# Redesigning a minibinder for an Xcc1710-like protein

The target is an Xcc1710-like domain-containing protein from Pseudomonadota.

Target sequence: MQIRLDMPSGQNVIRSYARGQVTINREIYRTSVLVSPERIVADWPPQSFVALAPAHFEPVAALAPEIVLIGTGARLRFPPPGLVEPLARAGIGFEIMDTGAACRTYNVLMAEGRRVVAALLMIEGEAD

Starting binder, the first template: RFGFDYDELSEEDRAVWREGMSAMPPNDEFSEASDRRLLESFREKSKSGALRPFRRFLERLLQ

A model of the two together, with the target as the first chain:
């Protein structure tokens, strides 16, 4: 099964990522987004890592995933204790990654038939 | 399925996974060229038997 070629029709696939945007299926998203094989939640409120709060993970838990990939932007950032408590309380596993890594991991897990949610913050628009 | 089970990775293997995925460019399309870069990243970073099915999957994909 090829990651690019074997995606089932009707399931969401991440096609690319770049500074300030992620392309899912054929649409570009420029604000924070939750992606699962069946749903896209384009109005995920936090737009940066520092804006994350535990309440933001309630809608993630409501999707009932087996695993959550938290894409923290251009670099891996570790949340303070308690930030992901809604996931921990629901017994939902999660991984913290930069957003590019989260996008790639989402496609792999989705292609394996896993119930995965990618909770994606955009890669910061500042250039060095 | 291609024989890879993320849930069976140890913490060490998960760290290798994250490093391999994070070595990719900050802007990327999921293309054949991108898959080649991913394979090279995992060849360099992974000696683990648990990640071998994923490396073999990428190798077959790129034949």
């Amino acid at each position: 099964m090829q990651i690019r070629l074997d995606m089932p029709s009707g399931q969401n696939v991440i096609r690319s990522y770049a500074r300030g945007q992620v392309t899912i299926n054929r649409e570009i998203y420029r604000t924070s987004v939750l992606v699962s094989p069946e749903r896209i939640v384009a109005d995920w409120p936090p737009q940066s890592f520092v804006a994350l709060a535990p309440a933001h993970f309630e809608p993630v838990a409501a999707l009932a995933p087996e695993i959550v990939l938290i894409g923290t932007g251009a670099r891996l950032r570790f949340p303070p204790p308690g930030l992901v408590e809604p996931l921990a309380r629901a017994g939902i596993g999660f991984e913290i990654m930069d957003t590019g890594a989260a996008c790639r991991t989402y496609n792999v897990l989705m292609a394996e038939g896993r119930r995965v949610v990618a909770a994606l913050l955009m890669i910061e628009g500042e250039a060095d | 399925r291609f024989g890879f089970d993320y849930d069976e990775l140890s913490e060490e293997d998960r760290a290798v996974w994250r490093e391999g995925m994070s070595a990719m460019p900050p802007n990327d399309e999921f293309s054949e060229a991108s898959d080649r870069r991913l394979l090279e990243s995992f060849r360099e970073k992974s000696k683990s038997g648990a990640l071998r099915p994923f490396r073999r999957f990428l190798e077959r994909l790129l034949q």

All structures here, and all verdicts on whether a replacement helps, harms or preserves binding, are computed rather than measured.

## E32D, F54L and L61N

Problem: In the binder's third helix, F54 rests against target V108 and L61 against target Q2. E32, in the second helix, has no stable contact. What do E32D, F54L and L61N together mean for binding?

Solution: Predicted binding becomes much weaker, with no reliable placement on the target, so the template stays. Losing an aromatic ring and making a leucine polar may both cost packing, but the three effects cannot be separated.

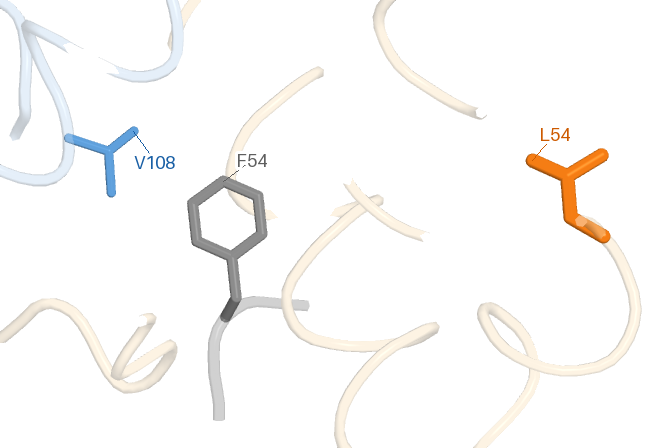
F54L near target V108, overlaid on the template's pose, with the old side chain gray, the new one orange and target residues blue. Here and below, any dashes link polar atoms that lie close in one sampled model; the discussion ignores those that don't recur across predictions.

## E29P

Problem: Binder E29 lies in the loop between the first two helices, touching target S16. Does E29P reduce the binder's hold?

Solution: Yes, the predicted hold is greatly reduced, and no convincing complex forms. Proline restricts the backbone and removes its amide hydrogen, which may conflict with the loop's shape in this template.

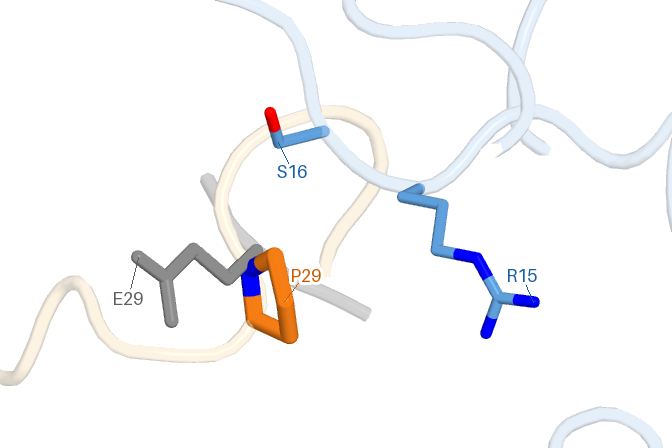
E29P overlaid on the template's pose, beside target R15 and S16.

## D35F

Problem: D35, in the binder's second helix, forms a salt bridge with target R4. Does D35F do anything to binding?

Solution: Yes, it weakens predicted binding and leaves the binder's position uncertain. Phenylalanine cannot form the salt bridge, and in this setting its ring apparently offers too little in return.

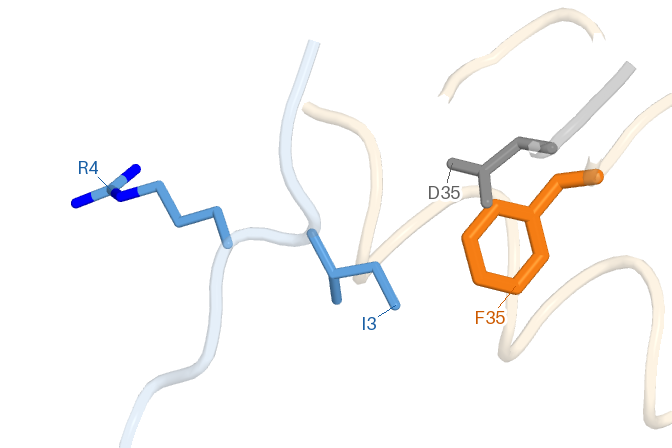
D35F with target I3 and R4.

## Y6V, S34A and L61V

Problem: Y6, in the binder's opening loop, lies against target I67, E95 and L109 and hydrogen-bonds to E95. Binder S34 hydrogen-bonds to target R104, and binder L61 touches target Q2. Does a design with Y6V, S34A and L61V retain less affinity than the template?

Solution: Yes, it is predicted to retain far less, with no dependable bound structure. Valine lacks tyrosine's reach and alanine lacks serine's hydroxyl. Either loss could matter, as could the shorter side chain at 61.

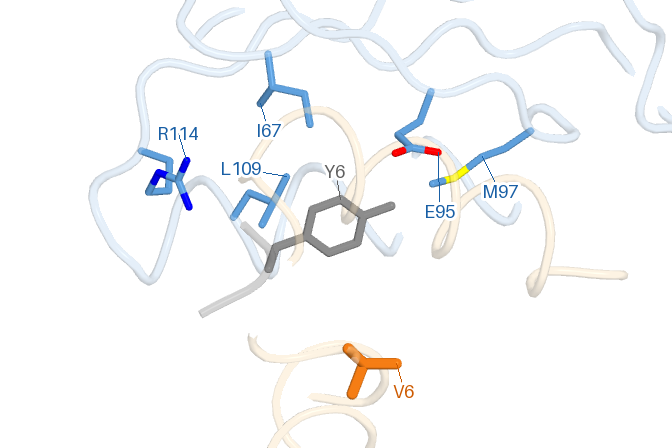
Y6V overlaid on the template's pose, among target I67, E95 and L109.

## F2I, F30Y and L61A

Problem: Binder F2 touches target E112, and binder L61 touches target Q2. F30, in the connecting loop, nestles among target I14, R15, Y17, C103, R104 and N107. Which binds more tightly, the template or a design with F2I, F30Y and L61A?

Solution: The template does, by a wide predicted margin, and the new design cannot be placed with confidence. An added hydroxyl may be awkward in the close surroundings of position 30, though the other replacements also remove nonpolar surface.

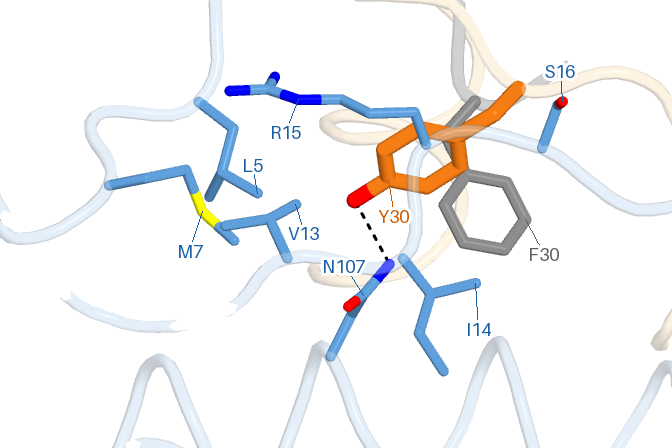
F30Y with target residues including I14, R15 and N107.

## R14I

Problem: R14, in the binder's first helix, forms a salt bridge with target E95. How does predicted affinity change with R14I?

Solution: It falls sharply, leaving no clear binding arrangement. Isoleucine is shorter and uncharged, so the result suggests that this acidic spot on the target needs a long, positive partner.

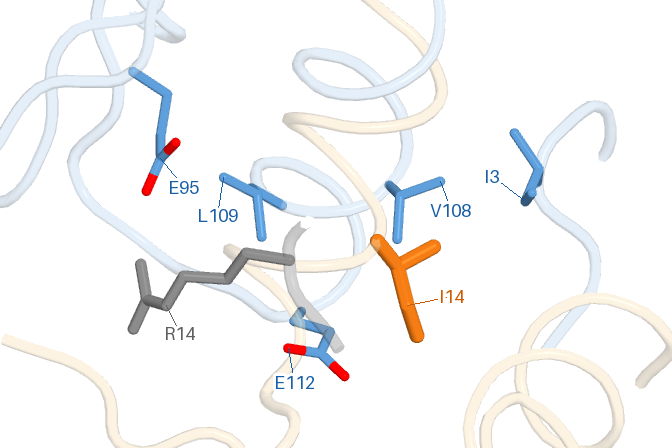
R14I overlaid on the template's pose, with target E95, V108, L109 and E112.

## P25Y

Problem: P25, in the binder's connecting loop, hydrogen-bonds through its backbone to target Y17. What consequence does P25Y have for binding?

Solution: Predicted binding becomes much weaker, and the bound position is unresolved. Tyrosine has the same backbone carbonyl, so the likelier cause is the loss of proline's stiffness or the bulk of the new ring.

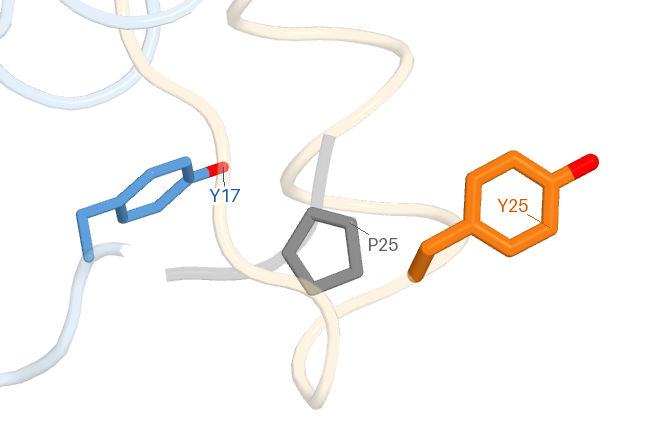
P25Y overlaid on the template's pose, next to target Y17.

## N27G and F57Y

Problem: Binder loop residue N27 touches target A18 and hydrogen-bonds to the backbone of target R19. F57, in the third helix, leans on target Q2 and I3. Do N27G and F57Y loosen the binder's hold?

Solution: No, the predicted hold becomes firmer, and this design is the new template. Neither new residue keeps a stable target contact, and binder P25 and D28 let go of target Y17. Meanwhile, the backbones of binder F2 and G3 gain hydrogen bonds to target E112. Glycine's flexibility may let the binder settle differently, but neither replacement can be credited alone.

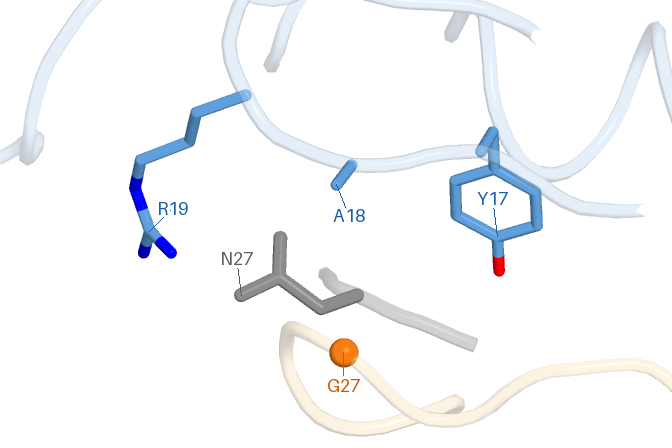
N27G beside target Y17, A18 and R19.

## F30H

Problem: Binder F30 now sits among target I14, R15, Y17, C103 and R104. Does F30H affect binding at all?

Solution: Yes, it greatly weakens predicted binding, and no trustworthy complex emerges. Histidine is smaller and more polar than phenylalanine, which suggests that this site prefers a fully nonpolar ring.

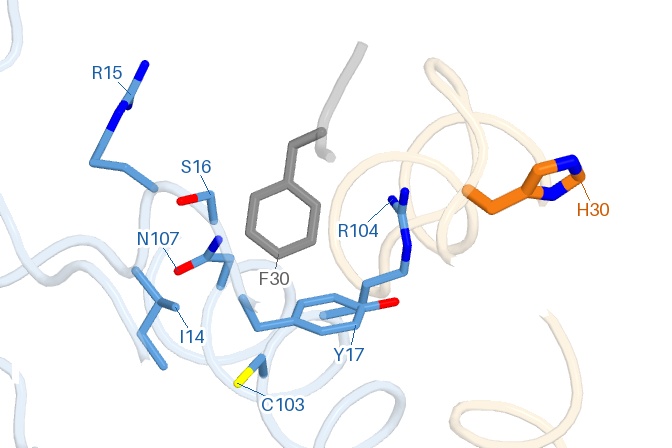
F30H overlaid on the template's pose, among target I14, R15, Y17, C103 and R104.

## F2I, Y6R and L38F

Problem: Binder F2 touches target V108 and E112, while binder Y6 still covers target I67, E95 and L109. L38, in the second helix, meets target R104. Do F2I, Y6R and L38F leave the design with less affinity than the template?

Solution: Yes, far less by prediction, with no reliable docking. Arginine could in principle pair with target E95, but it may cover the hydrophobic neighbors poorly. The changes of shape at 2 and 38 could also contribute.

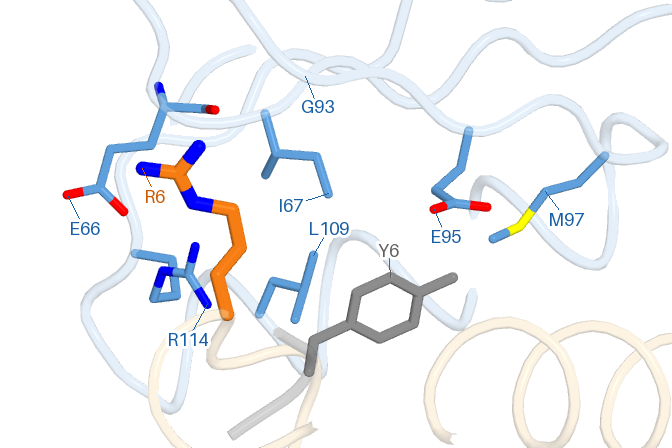
Y6R overlaid on the template's pose, near target I67, E95, L109 and R114.

## Y6W

Problem: Binder Y6 combines a hydrogen bond to target E95 with packing against that residue, I67 and L109. Comparing the Y6W design with the template, which binds more tightly?

Solution: The Y6W design is predicted to, and it becomes the template. Tryptophan keeps those packing partners and also reaches target T105, although the hydrogen bond is absent in this model. Elsewhere, binder F30 picks up target S16. The larger ring system probably covers the mostly hydrophobic patch around position 6 more fully.

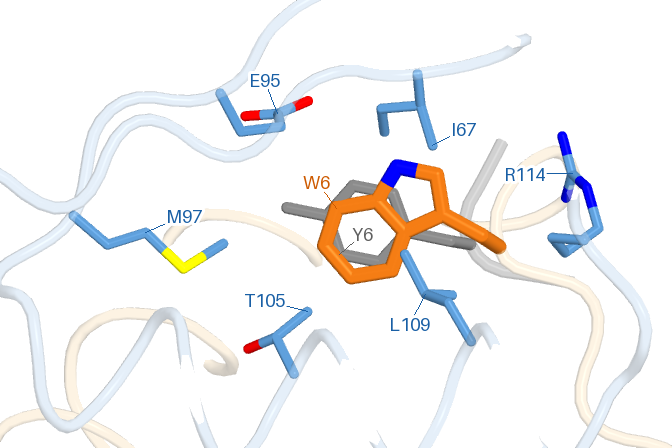
Y6W among target I67, E95, T105 and L109.

## M24L, E29P and D35F

Problem: In the connecting loop, binder M24 rests on target R104, and binder E29 on target S16 and Y17. Binder D35 now only grazes target R104. What happens to predicted affinity with M24L, E29P and D35F?

Solution: It rises, and all three replacements enter the template. L24 keeps the contact with target R104. P29 lies against target R15 and R104, with a backbone hydrogen bond to the latter, and F35 finds hydrophobic partners in target I3 and L5.

Elsewhere, binder W6 hydrogen-bonds to target E95, and the backbone of binder P25 to target Y17 and R104. Binder F4 stops packing against target E112, and binder F30 against target R15 and S16.

E29P and D35F each hurt when made alone in the starting binder. Here they may support a rearranged loop, helped by each other, by M24L or by the earlier replacements.

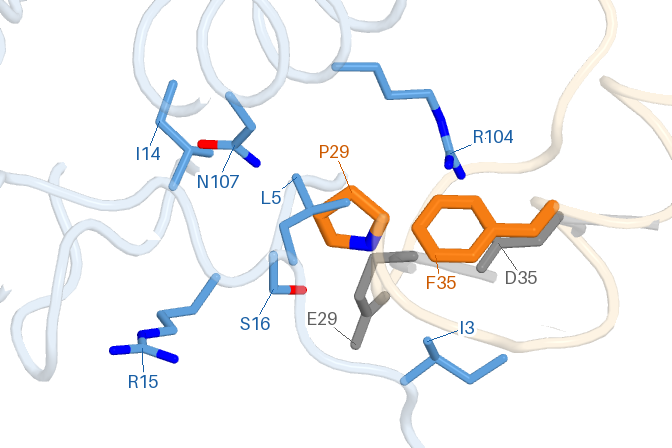
E29P and D35F with target I3, L5, R15 and R104, the old binder overlaid on the new pose.

## E11P

Problem: E11, near the start of the binder's first helix, has no lasting contact with the target. What follows for binding from E11P?

Solution: Predicted binding is essentially unchanged, and the template keeps E11. Proline makes no stable contact either, and is probably tolerated because a helix's first turn accommodates it well.

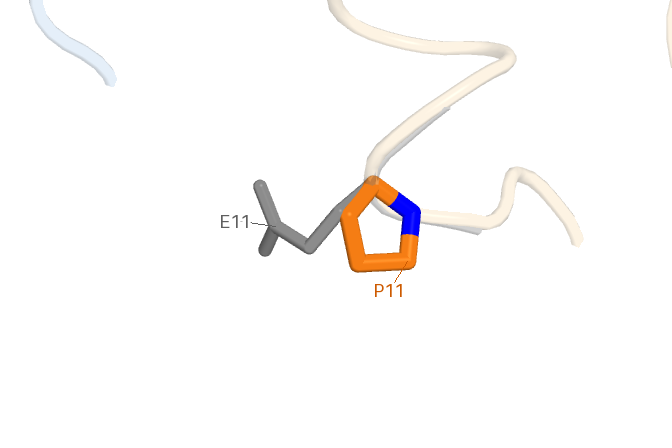
E11P, with no target residue close enough to draw.

## S41V

Problem: S41, in the binder's second helix, does not consistently touch the target. Does S41V weaken the binder's grip?

Solution: No, the predicted grip is about the same, and the template stays. Valine also finds no steady partner. Hydrogen bonds from binder R1 to target E112 and from binder W6 to target E95 disappear, suggesting that neither is decisive.

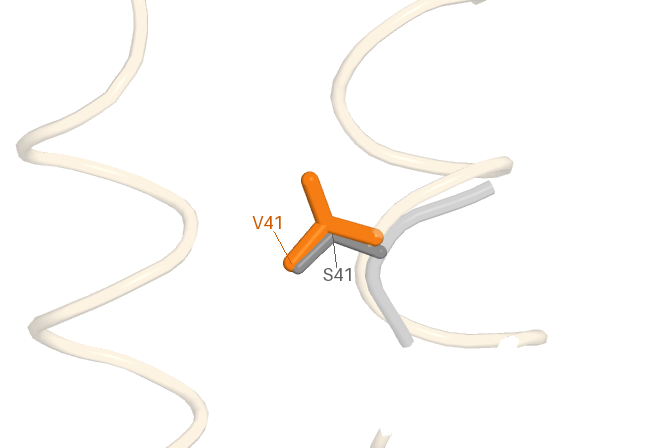
S41V, with no target residue within drawing range.

## F4Y, F54L and L61F

Problem: Binder F4 and F54 both press against target V108, and the F4 backbone hydrogen-bonds to target E112. Binder L61 now touches target I3. Do F4Y, F54L and L61F make any difference to binding?

Solution: Yes, they weaken predicted binding severely, leaving no credible bound arrangement. Altering both phenylalanines may spoil the hydrophobic cover over target V108. F54L also appears in an earlier unfavorable design, but never alone, so its share is unknown.

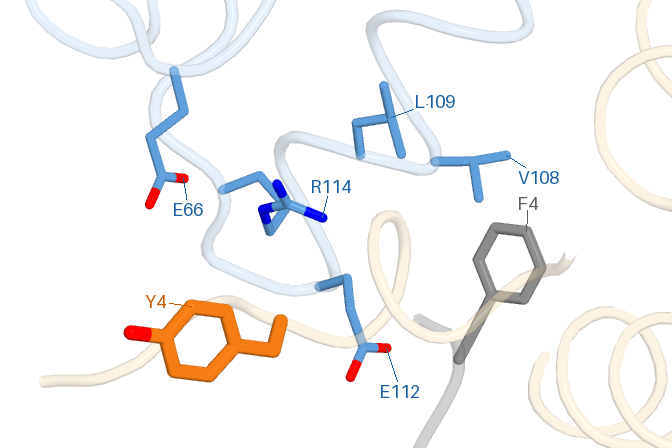
F4Y overlaid on the template's pose, near target V108, L109 and E112.

## G20A

Problem: G20 lies within the binder's first helix and has no regular partner on the target. Does the G20A design retain less affinity than the template?

Solution: No, it is predicted to have more, and it becomes the template. Alanine adds no stable contact, so the contacts do not explain the gain. It favors helices more than glycine does, and may steady the helix that presents binder R14, W17, R18 and M21.

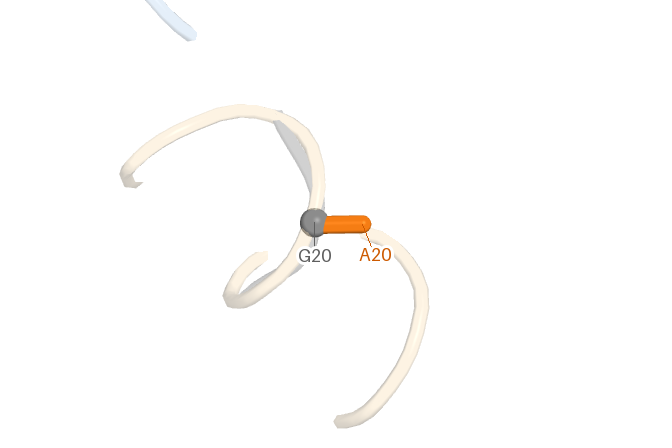
G20A, with no target residue near enough to show.

## E8A

Problem: E8, in the binder's opening loop, makes no persistent target contact. Which binds more tightly, the E8A design or the template?

Solution: Neither, as the predictions look equivalent, so E8 stays. Alanine likewise has no steady partner. The salt bridge between binder D5 and target R114 is lost, perhaps at little cost because binder D7 pairs with the same arginine.

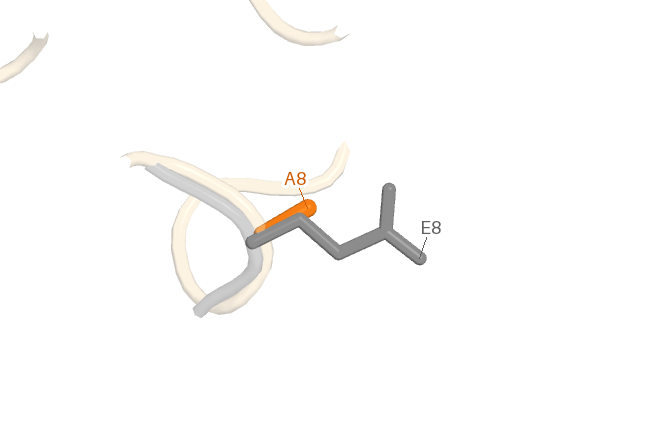
E8A, with no target residue close enough to appear.

## What this target wants from a binder

The best design carries Y6W, G20A, M24L, N27G, E29P, D35F and F57Y. It is predicted to bind far better than the starting binder, with a confidently modelled interface.

Final sequence: RFGFDWDELSEEDRAVWREAMSALPPGDPFSEASFRRLLESFREKSKSGALRPFRRYLERLLQ

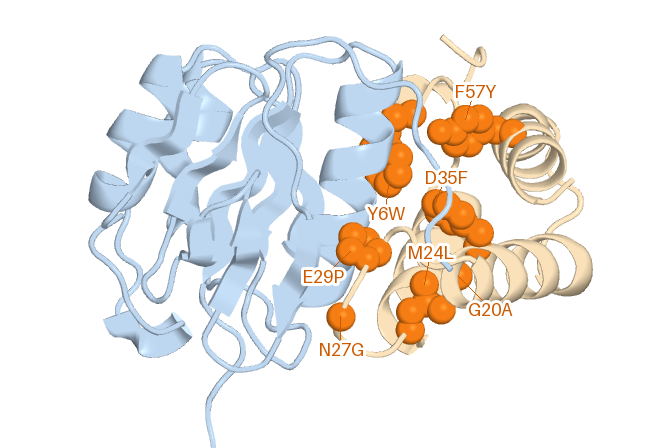
The final complex, with the target pale blue, the binder pale orange and side chains that differ from the start as orange spheres.

The predictions favor aromatic cover for the target's hydrophobic surface. At binder position 6, tryptophan does best of the residues tried, spanning target I67, T105 and L109, while binder F2, F4, W17 and F54 gather around target V108. Binder F30, which ends up against target L5, V13 and N107, is best left as phenylalanine. Binder F35 and L61 cover target I3 and L5.

They also favor complementary charges: binder R14 and R18 pair with target E95, and binder D5 and D7 with target R114. Backbone shape appears to matter too. Alanine is preferred to glycine at binder position 20, and the loop carrying P25, G27 and P29 offers backbone hydrogen bonds to target S16, Y17 and R104.

The predictions argue against binder R14I, P25Y and F30H, each damaging alone. Nonaromatic residues at 2, 6 and 54 look risky, though that evidence comes only from combined replacements. Proline at 29 and phenylalanine at 35 are favored together, alongside L24 in the revised binder, and are best avoided as isolated changes to the starting sequence.